Scientist: The target is molybdopterin converting factor subunit 1 from Marinomonas: MHKLDVVFFASLRESLGKEKVTIELDKVTSIEEIKQAVASLLDNPDPLFEEGIQASIDYNFARDSSKVDPESVKEVAFFPPVTGG

The starting nanobody, numbered sequentially along its chain, is: QVQLVESGGGLVQAGGSLKVSCAASGRTFSIYEMAWFRQAPGKEREFVSGIFWSGIAVYADSVKGRFTISRDNTKNTVSLQMDSLKPEDTAVYYCAAAQKNYYLRRLNDEGAYWGQGTQVTVSS

Modelled complex:
Amino acid sequence: MHKLDVVFFASLRESLGKEKVTIELDKVTSIEEIKQAVASLLDNPDPLFEEGIQASIDYNFARDSSKVDPESVKEVAFFPPVTGG
Amino acid sequence: QVQLVESGGGLVQAGGSLKVSCAASGRTFSIYEMAWFRQAPGKEREFVSGIFWSGIAVYADSVKGRFTISRDNTKNTVSLQMDSLKPEDTAVYYCAAAQKNYYLRRLNDEGAYWGQGTQVTVSS
């Protein structure tokens, strides 16, 4: 199993009441699957599933279908749409 | 329906290790998200660890770094390796199975199948 940090930024961090959680995985997975797993560690996961929530893999924009390889990826982040306004 | 049977509980000294297992029968094991919960006397049942069908593992803060969950889809089992055990870990450990669910840590009798539990006792 590899450890993966999942971080939350901006108003999403504030709404969730957490800035980071750590999960473990041993095979390639998707952002969507990571989002579901992370939700199980949150007291109130609803903000994570709001429309417009963005994701990144090691500081590069990602989609819900984007793949995460635990051998090479160190961080996944979720954040609200900033200045999308 | 699915039936869950836990095993491997027992008495162990503080600092020791123990492995509990859960055997599943019935419906296809791979469609379930699997979790361990525990209940100490006089306390509410609490989430310990979960493993998703995708293989992602999650842990409650109180056991992180000491417990390791795994699943074996060929044997239809989920296991919890418990290292560095403390008296506070004394509880009945329950295996639970639920179809896709955002809230593994909040499973209840209506949303999941539950085993009968296995006792883990950690003596000082």

Colleague: Every structure and outcome here is a model's prediction, with nothing measured in the lab.

Scientist: What does S54F, in the nanobody's CDR2, do?

Colleague: It is inferior by the score. S54 makes a backbone hydrogen bond to target K27. Phenylalanine loses that bond and lies against target E33, while the binder's I56 loses its own E33 contact. The ring may be crowding its neighbour.

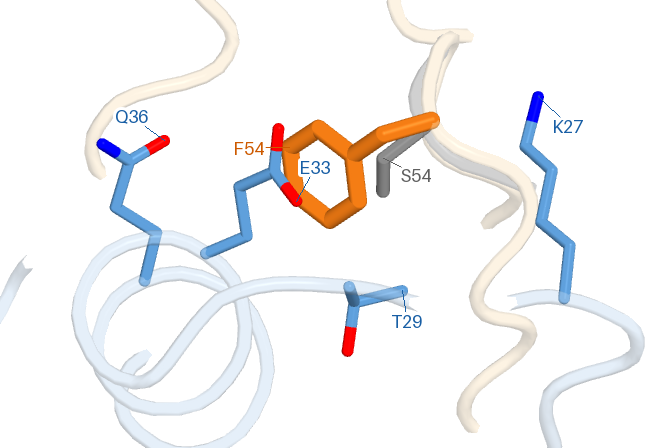
S54F near target K27, T29, E33 and Q36, with the old side chain gray, the new one orange and the target's residues blue. Dashes in these pictures mark polar contacts in a single prediction; only those that persist from model to model count as bonds in the text.

Scientist: And Y102H, in CDR3?

Colleague: The score is about level. Tyrosine rests on target Q36 and F49 and shares a backbone hydrogen bond with S40, whereas histidine keeps no lasting contact. The contacts don't explain why that costs so little.

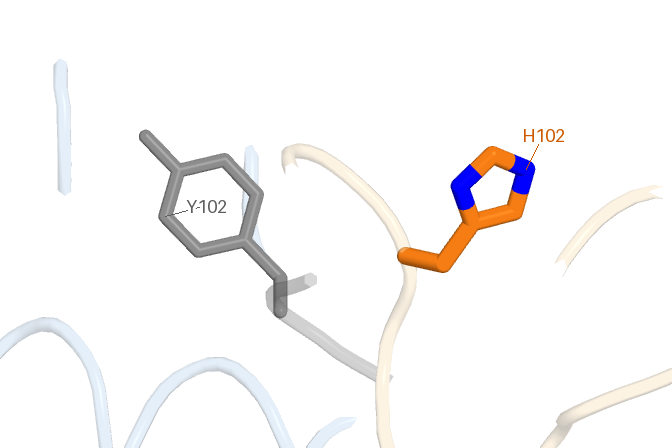
Y102H, with the old binder laid onto the new pose and no target residue near enough to draw.

Scientist: How about F52Y, in CDR2?

Colleague: That variant is far inferior by the score. F52 sits against A37 on the target's helix, and with tyrosine the model cannot place the nanobody reliably. A hydroxyl may lack room or a polar partner on that small, nonpolar patch.

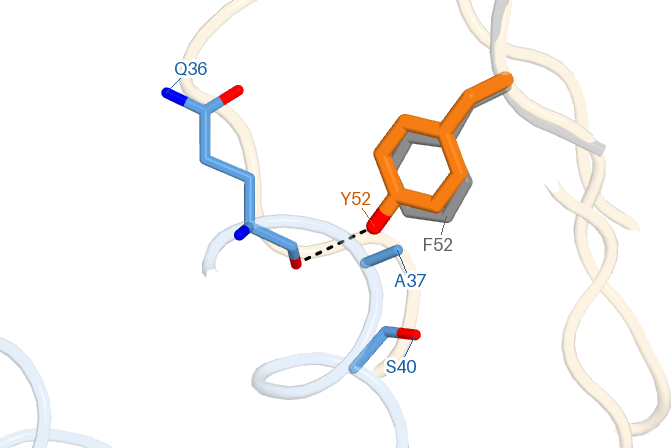
F52Y beside target Q36, A37 and S40.

Scientist: What if F52L, I56L, Y103L and R106S go in together?

Colleague: The result is far inferior, with no dependable pose. In the parent sequence, F52 covers target A37, and I56 nestles among I23, E33, I34 and A37. Y103 touches P45 and hydrogen-bonds to D46, and R106 lies against D43. Both binder loops change at once, so no single swap can be blamed.

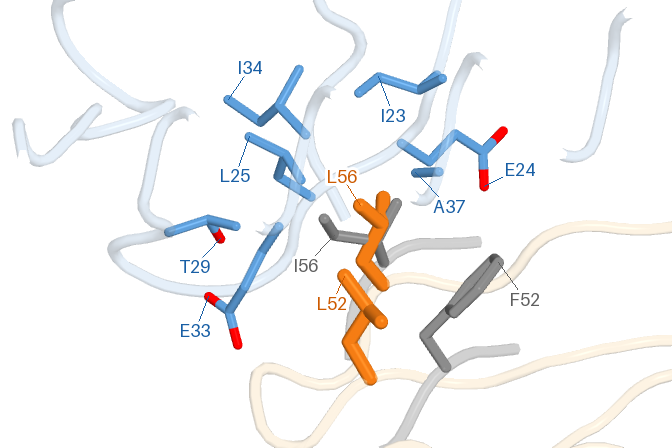
I56L and F52L, with target residues including I23, E33, I34 and A37.

Scientist: What about Y59M, in CDR2?

Colleague: The score hardly moves. Tyrosine leans on target E24, while methionine only grazes L41, and the binder's I56 gains a contact with target T29. The ring appears dispensable, but the parent sequence stays as it is.

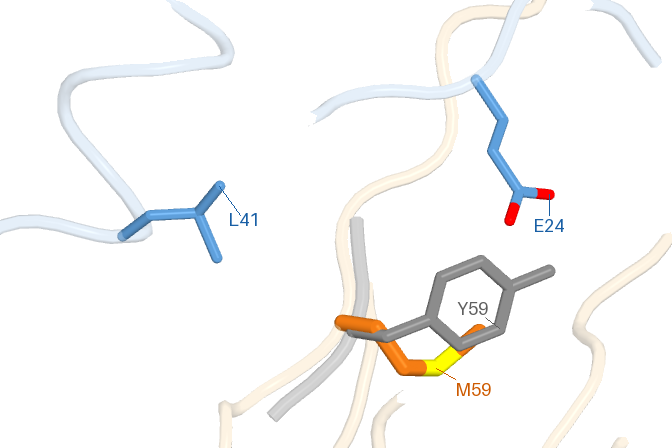
Y59M near target E24 and L41.

Scientist: How does F52M with S54D, Y59H and L104N fare?

Colleague: By the score it is far inferior, and its placement is uncertain. The original residues meet target A37, K27 and E24 respectively, with L104 brushing S40. Aspartate at 54 might be repelled by target E33, but these swaps cannot be separated.

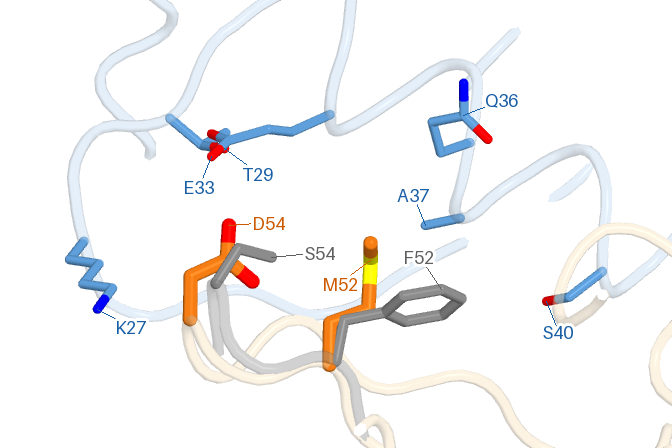
F52M and S54D laid onto the earlier design's pose, near target K27, E33 and A37.

Scientist: And S54K?

Colleague: It comes out inferior. Lysine lies against target E33 and forms a salt bridge with it, but the backbone bond to K27 goes, as does the contact between binder I56 and target I34. As with phenylalanine, a larger residue seems to disturb I56, even though its charge suits the target.

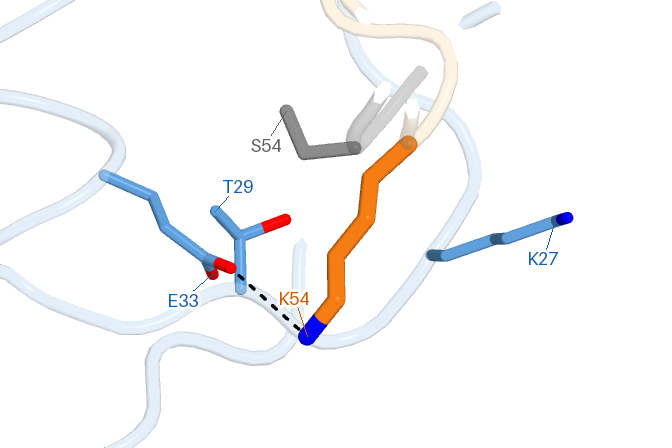
S54K with target K27, T29 and E33.

Scientist: What happens with A57R, in CDR2?

Colleague: This one is superior by the score and becomes the parent sequence. A57 shares a backbone hydrogen bond with E24 on a target strand. Arginine keeps it, reaches M1, and adds salt bridges to E24 and D26. A long, positive side chain probably suits this acidic edge because it adds contacts while the backbone pairing holds.

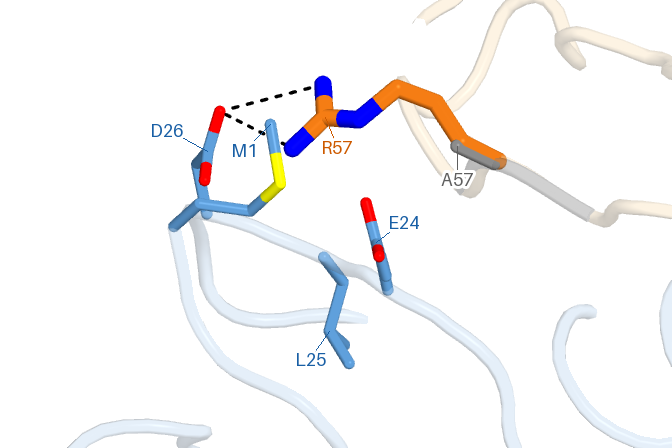
A57R with target M1, E24, L25 and D26.

Scientist: From there, what about F52Y, R57E, K100R and L104I?

Colleague: Together they are far inferior, and no trustworthy pose emerges. F52 had been resting on target Q36 and A37, while K100 and L104 only skimmed Q36 and S40. Glutamate at 57 would face the acids that arginine pairs with. Still, F52Y was very costly alone, so the charge reversal need not be the cause.

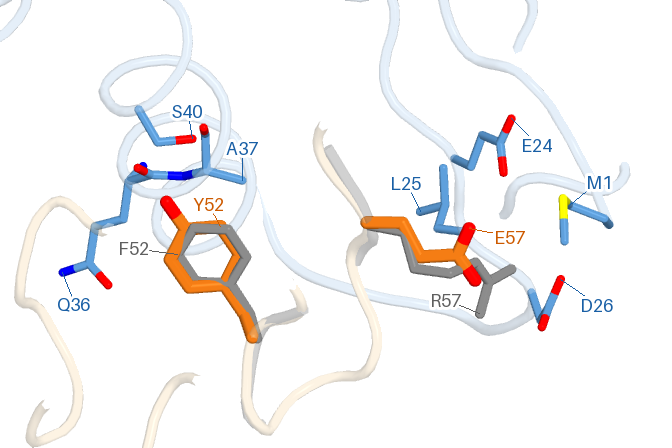
R57E and F52Y laid onto the earlier design's pose, near target E24, D26, Q36 and A37.

Scientist: And S54D, I56T, R57E and Y103F?

Colleague: That set is far inferior by the score, without a settled pose. In the parent sequence S54 now touches target E33, R57 pairs with E24 and D26, and Y103 covers A39, P45 and F49. The variant adds negative charge facing an acidic surface and makes 56 more polar beside target I23 and I34. Either could hurt, though neither is isolated.

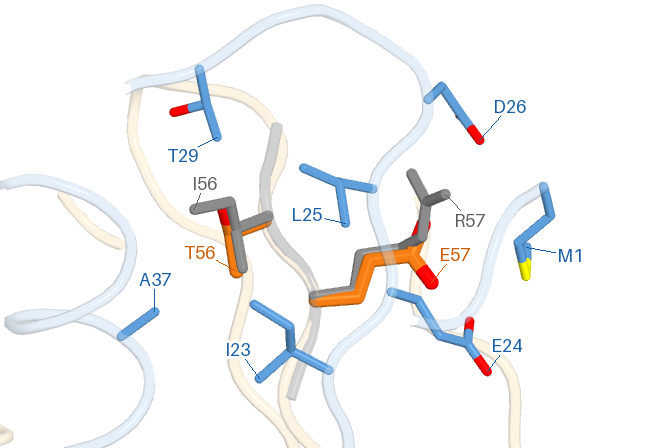
I56T and R57E laid onto the earlier design's pose, near target I23, E24, D26 and A37.

Scientist: What does R105N do in CDR3?

Colleague: The score rates it superior, so it joins R57 in the parent sequence. Arginine touches target S40 and makes a salt bridge with D43. Asparagine gives up the bridge, stays against S40, and hydrogen-bonds to the backbone of S40 and L42. Where the helix ends, exposed backbone groups may suit a short amide better than a long, flexible cation.

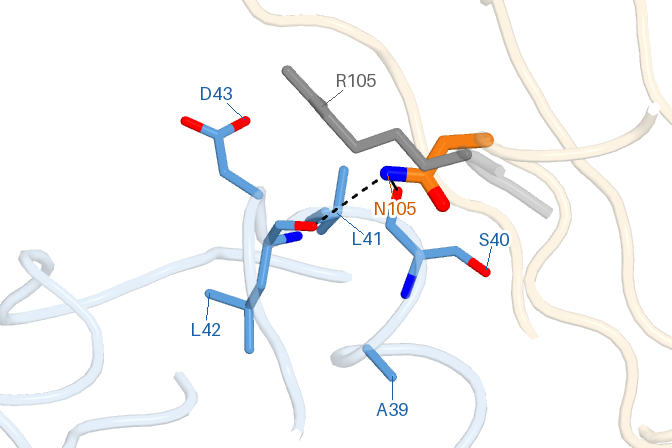
R105N with target S40, L41, L42 and D43.

Scientist: How about N101R, in the same loop?

Colleague: It is essentially a tie, and the swap is not kept. Asparagine only skims target Q36, whereas arginine forms a salt bridge with target E33. The binder's own E33, in CDR1, also ends up near that target glutamate, and their repulsion may cancel the gain.

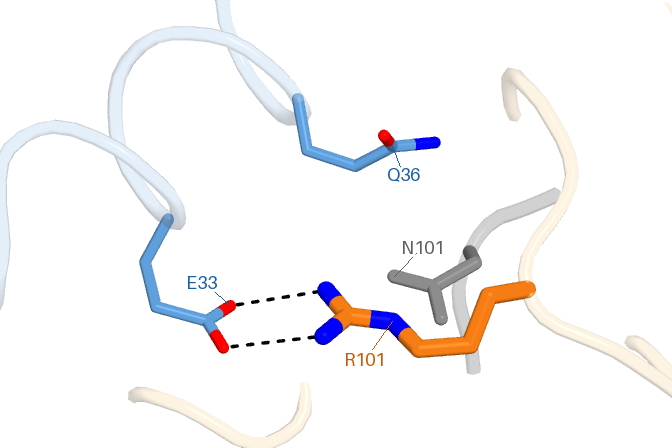
N101R near target E33 and Q36.

Scientist: And Y103P?

Colleague: It is neither superior nor inferior, so the parent sequence stands. Tyrosine spreads over target Q36, A39, P45 and F49, while proline touches only A39. Proline might make up for the lost surface by stiffening the loop, but the contacts alone don't account for the tie.

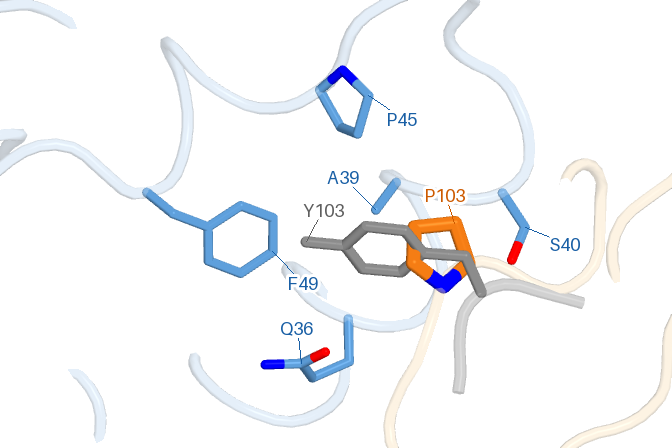
Y103P with target Q36, A39, P45 and F49.

Scientist: What comes of S54Y?

Colleague: By the score, an inferior variant. Serine already touches target E33, and tyrosine keeps that contact and adds a hydrogen bond to its backbone. The contacts don't explain the drop, but phenylalanine, lysine and tyrosine all losing suggests that this position favors a small residue.

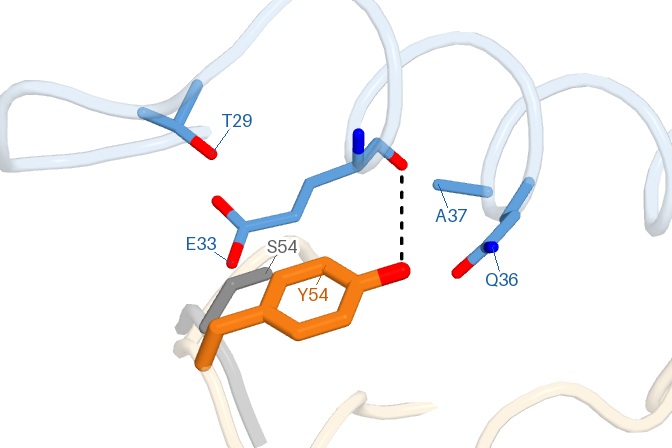
S54Y near target T29, E33, Q36 and A37.

Scientist: What about L104N by itself?

Colleague: It is far inferior. In the parent sequence, L104 makes a backbone hydrogen bond to target S40. Asparagine loses it and merely brushes Q36 and P45. Binder Y103 also leaves A39 and P45, and N105 loses its bond to S40. Leucine's side chain probably helps hold CDR3 in shape for its neighbours.

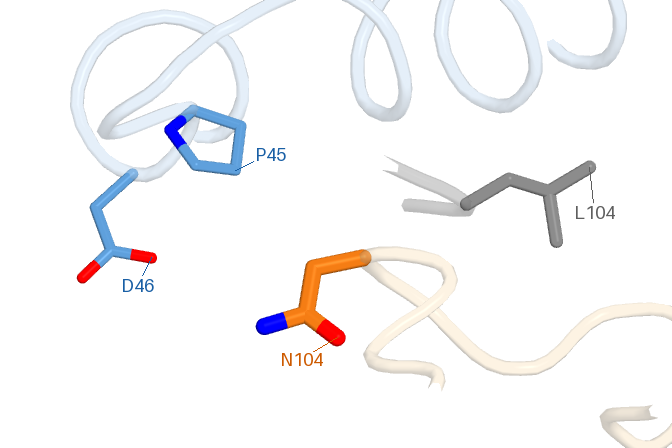
L104N, with the old binder laid onto the new pose, near target P45 and D46.

Scientist: And F52L, N101R, Y103P and R106Q together?

Colleague: The combination is superior by the score, and all four swaps carry forward. L52 keeps phenylalanine's contacts with target Q36 and A37. R101 goes from asparagine's light touch on Q36 to resting against it and forming a salt bridge with target E33. P103 retains only A39 from tyrosine's patch, and Q106 hydrogen-bonds to the backbone of D43 as arginine did. N101R and Y103P were each neutral alone, so the gain could come from the other swaps or from the combination.

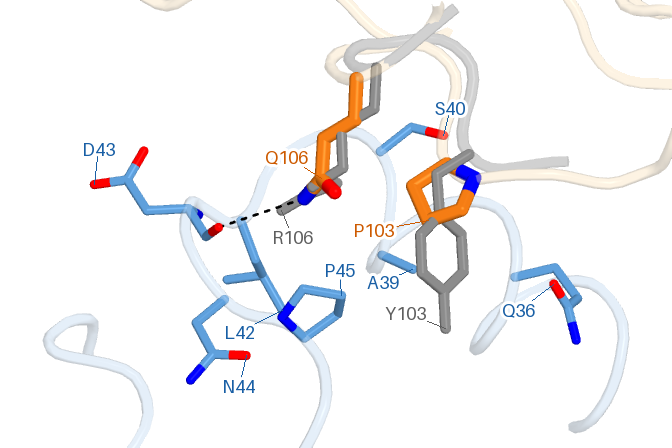
Y103P and R106Q, with target residues including A39, S40, D43 and P45.

Scientist: What does F29S do, in CDR1?

Colleague: The score puts it far below the parent sequence. Neither residue holds a contact with the target, yet binder Q106 loses its bond to the backbone of target D43. Phenylalanine here commonly tucks into a nanobody's core, so removing it may unsettle the loops indirectly.

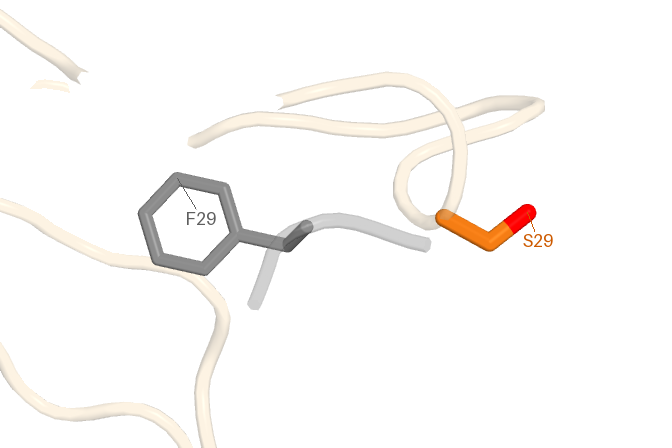
F29S, with the old binder laid onto the new pose and no target residue near enough to draw.

Scientist: Which design is best overall?

Colleague: The one carrying F52L, A57R, N101R, Y103P, R105N and R106Q. It is far superior to the start by the score, and its interface is confidently predicted. Its sequence is: QVQLVESGGGLVQAGGSLKVSCAASGRTFSIYEMAWFRQAPGKEREFVSGILWSGIRVYADSVKGRFTISRDNTKNTVSLQMDSLKPEDTAVYYCAAAQKRYPLNQLNDEGAYWGQGTQVTVSS

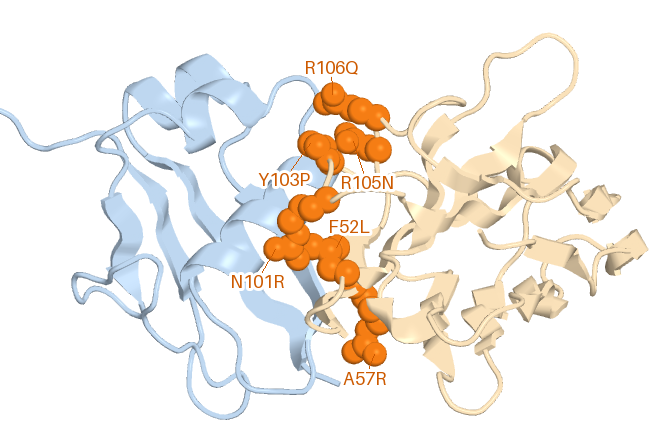
The whole final complex, with the target pale blue, the binder pale orange and the side chains that differ from the start as orange spheres.

Scientist: So what does this target want from a binder?

Colleague: In CDR2, the predictions favor nonpolar side chains around target A37: L52, I56 and V58, the latter two also reaching I23, I34 and L41 between them. They favor a small serine at 54, and arginine at 57, facing the target's acidic E24 and D26 while pairing backbones with E24. Framework D61 adds a salt bridge to target K18.

In CDR3, they favor hydrogen bonds to the target's backbone at S40, L42 and D43, made by L104 and the amides N105 and Q106. R101 pairs with target E33, though it brings no gain alone, and the tyrosines at 59, 102 and 103 each appear replaceable.

The predictions argue against tyrosine at 52, bulk at 54, asparagine at 104 and serine in place of F29. Acidic residues at 54 and 57 also look unpromising, although they appear only alongside other swaps.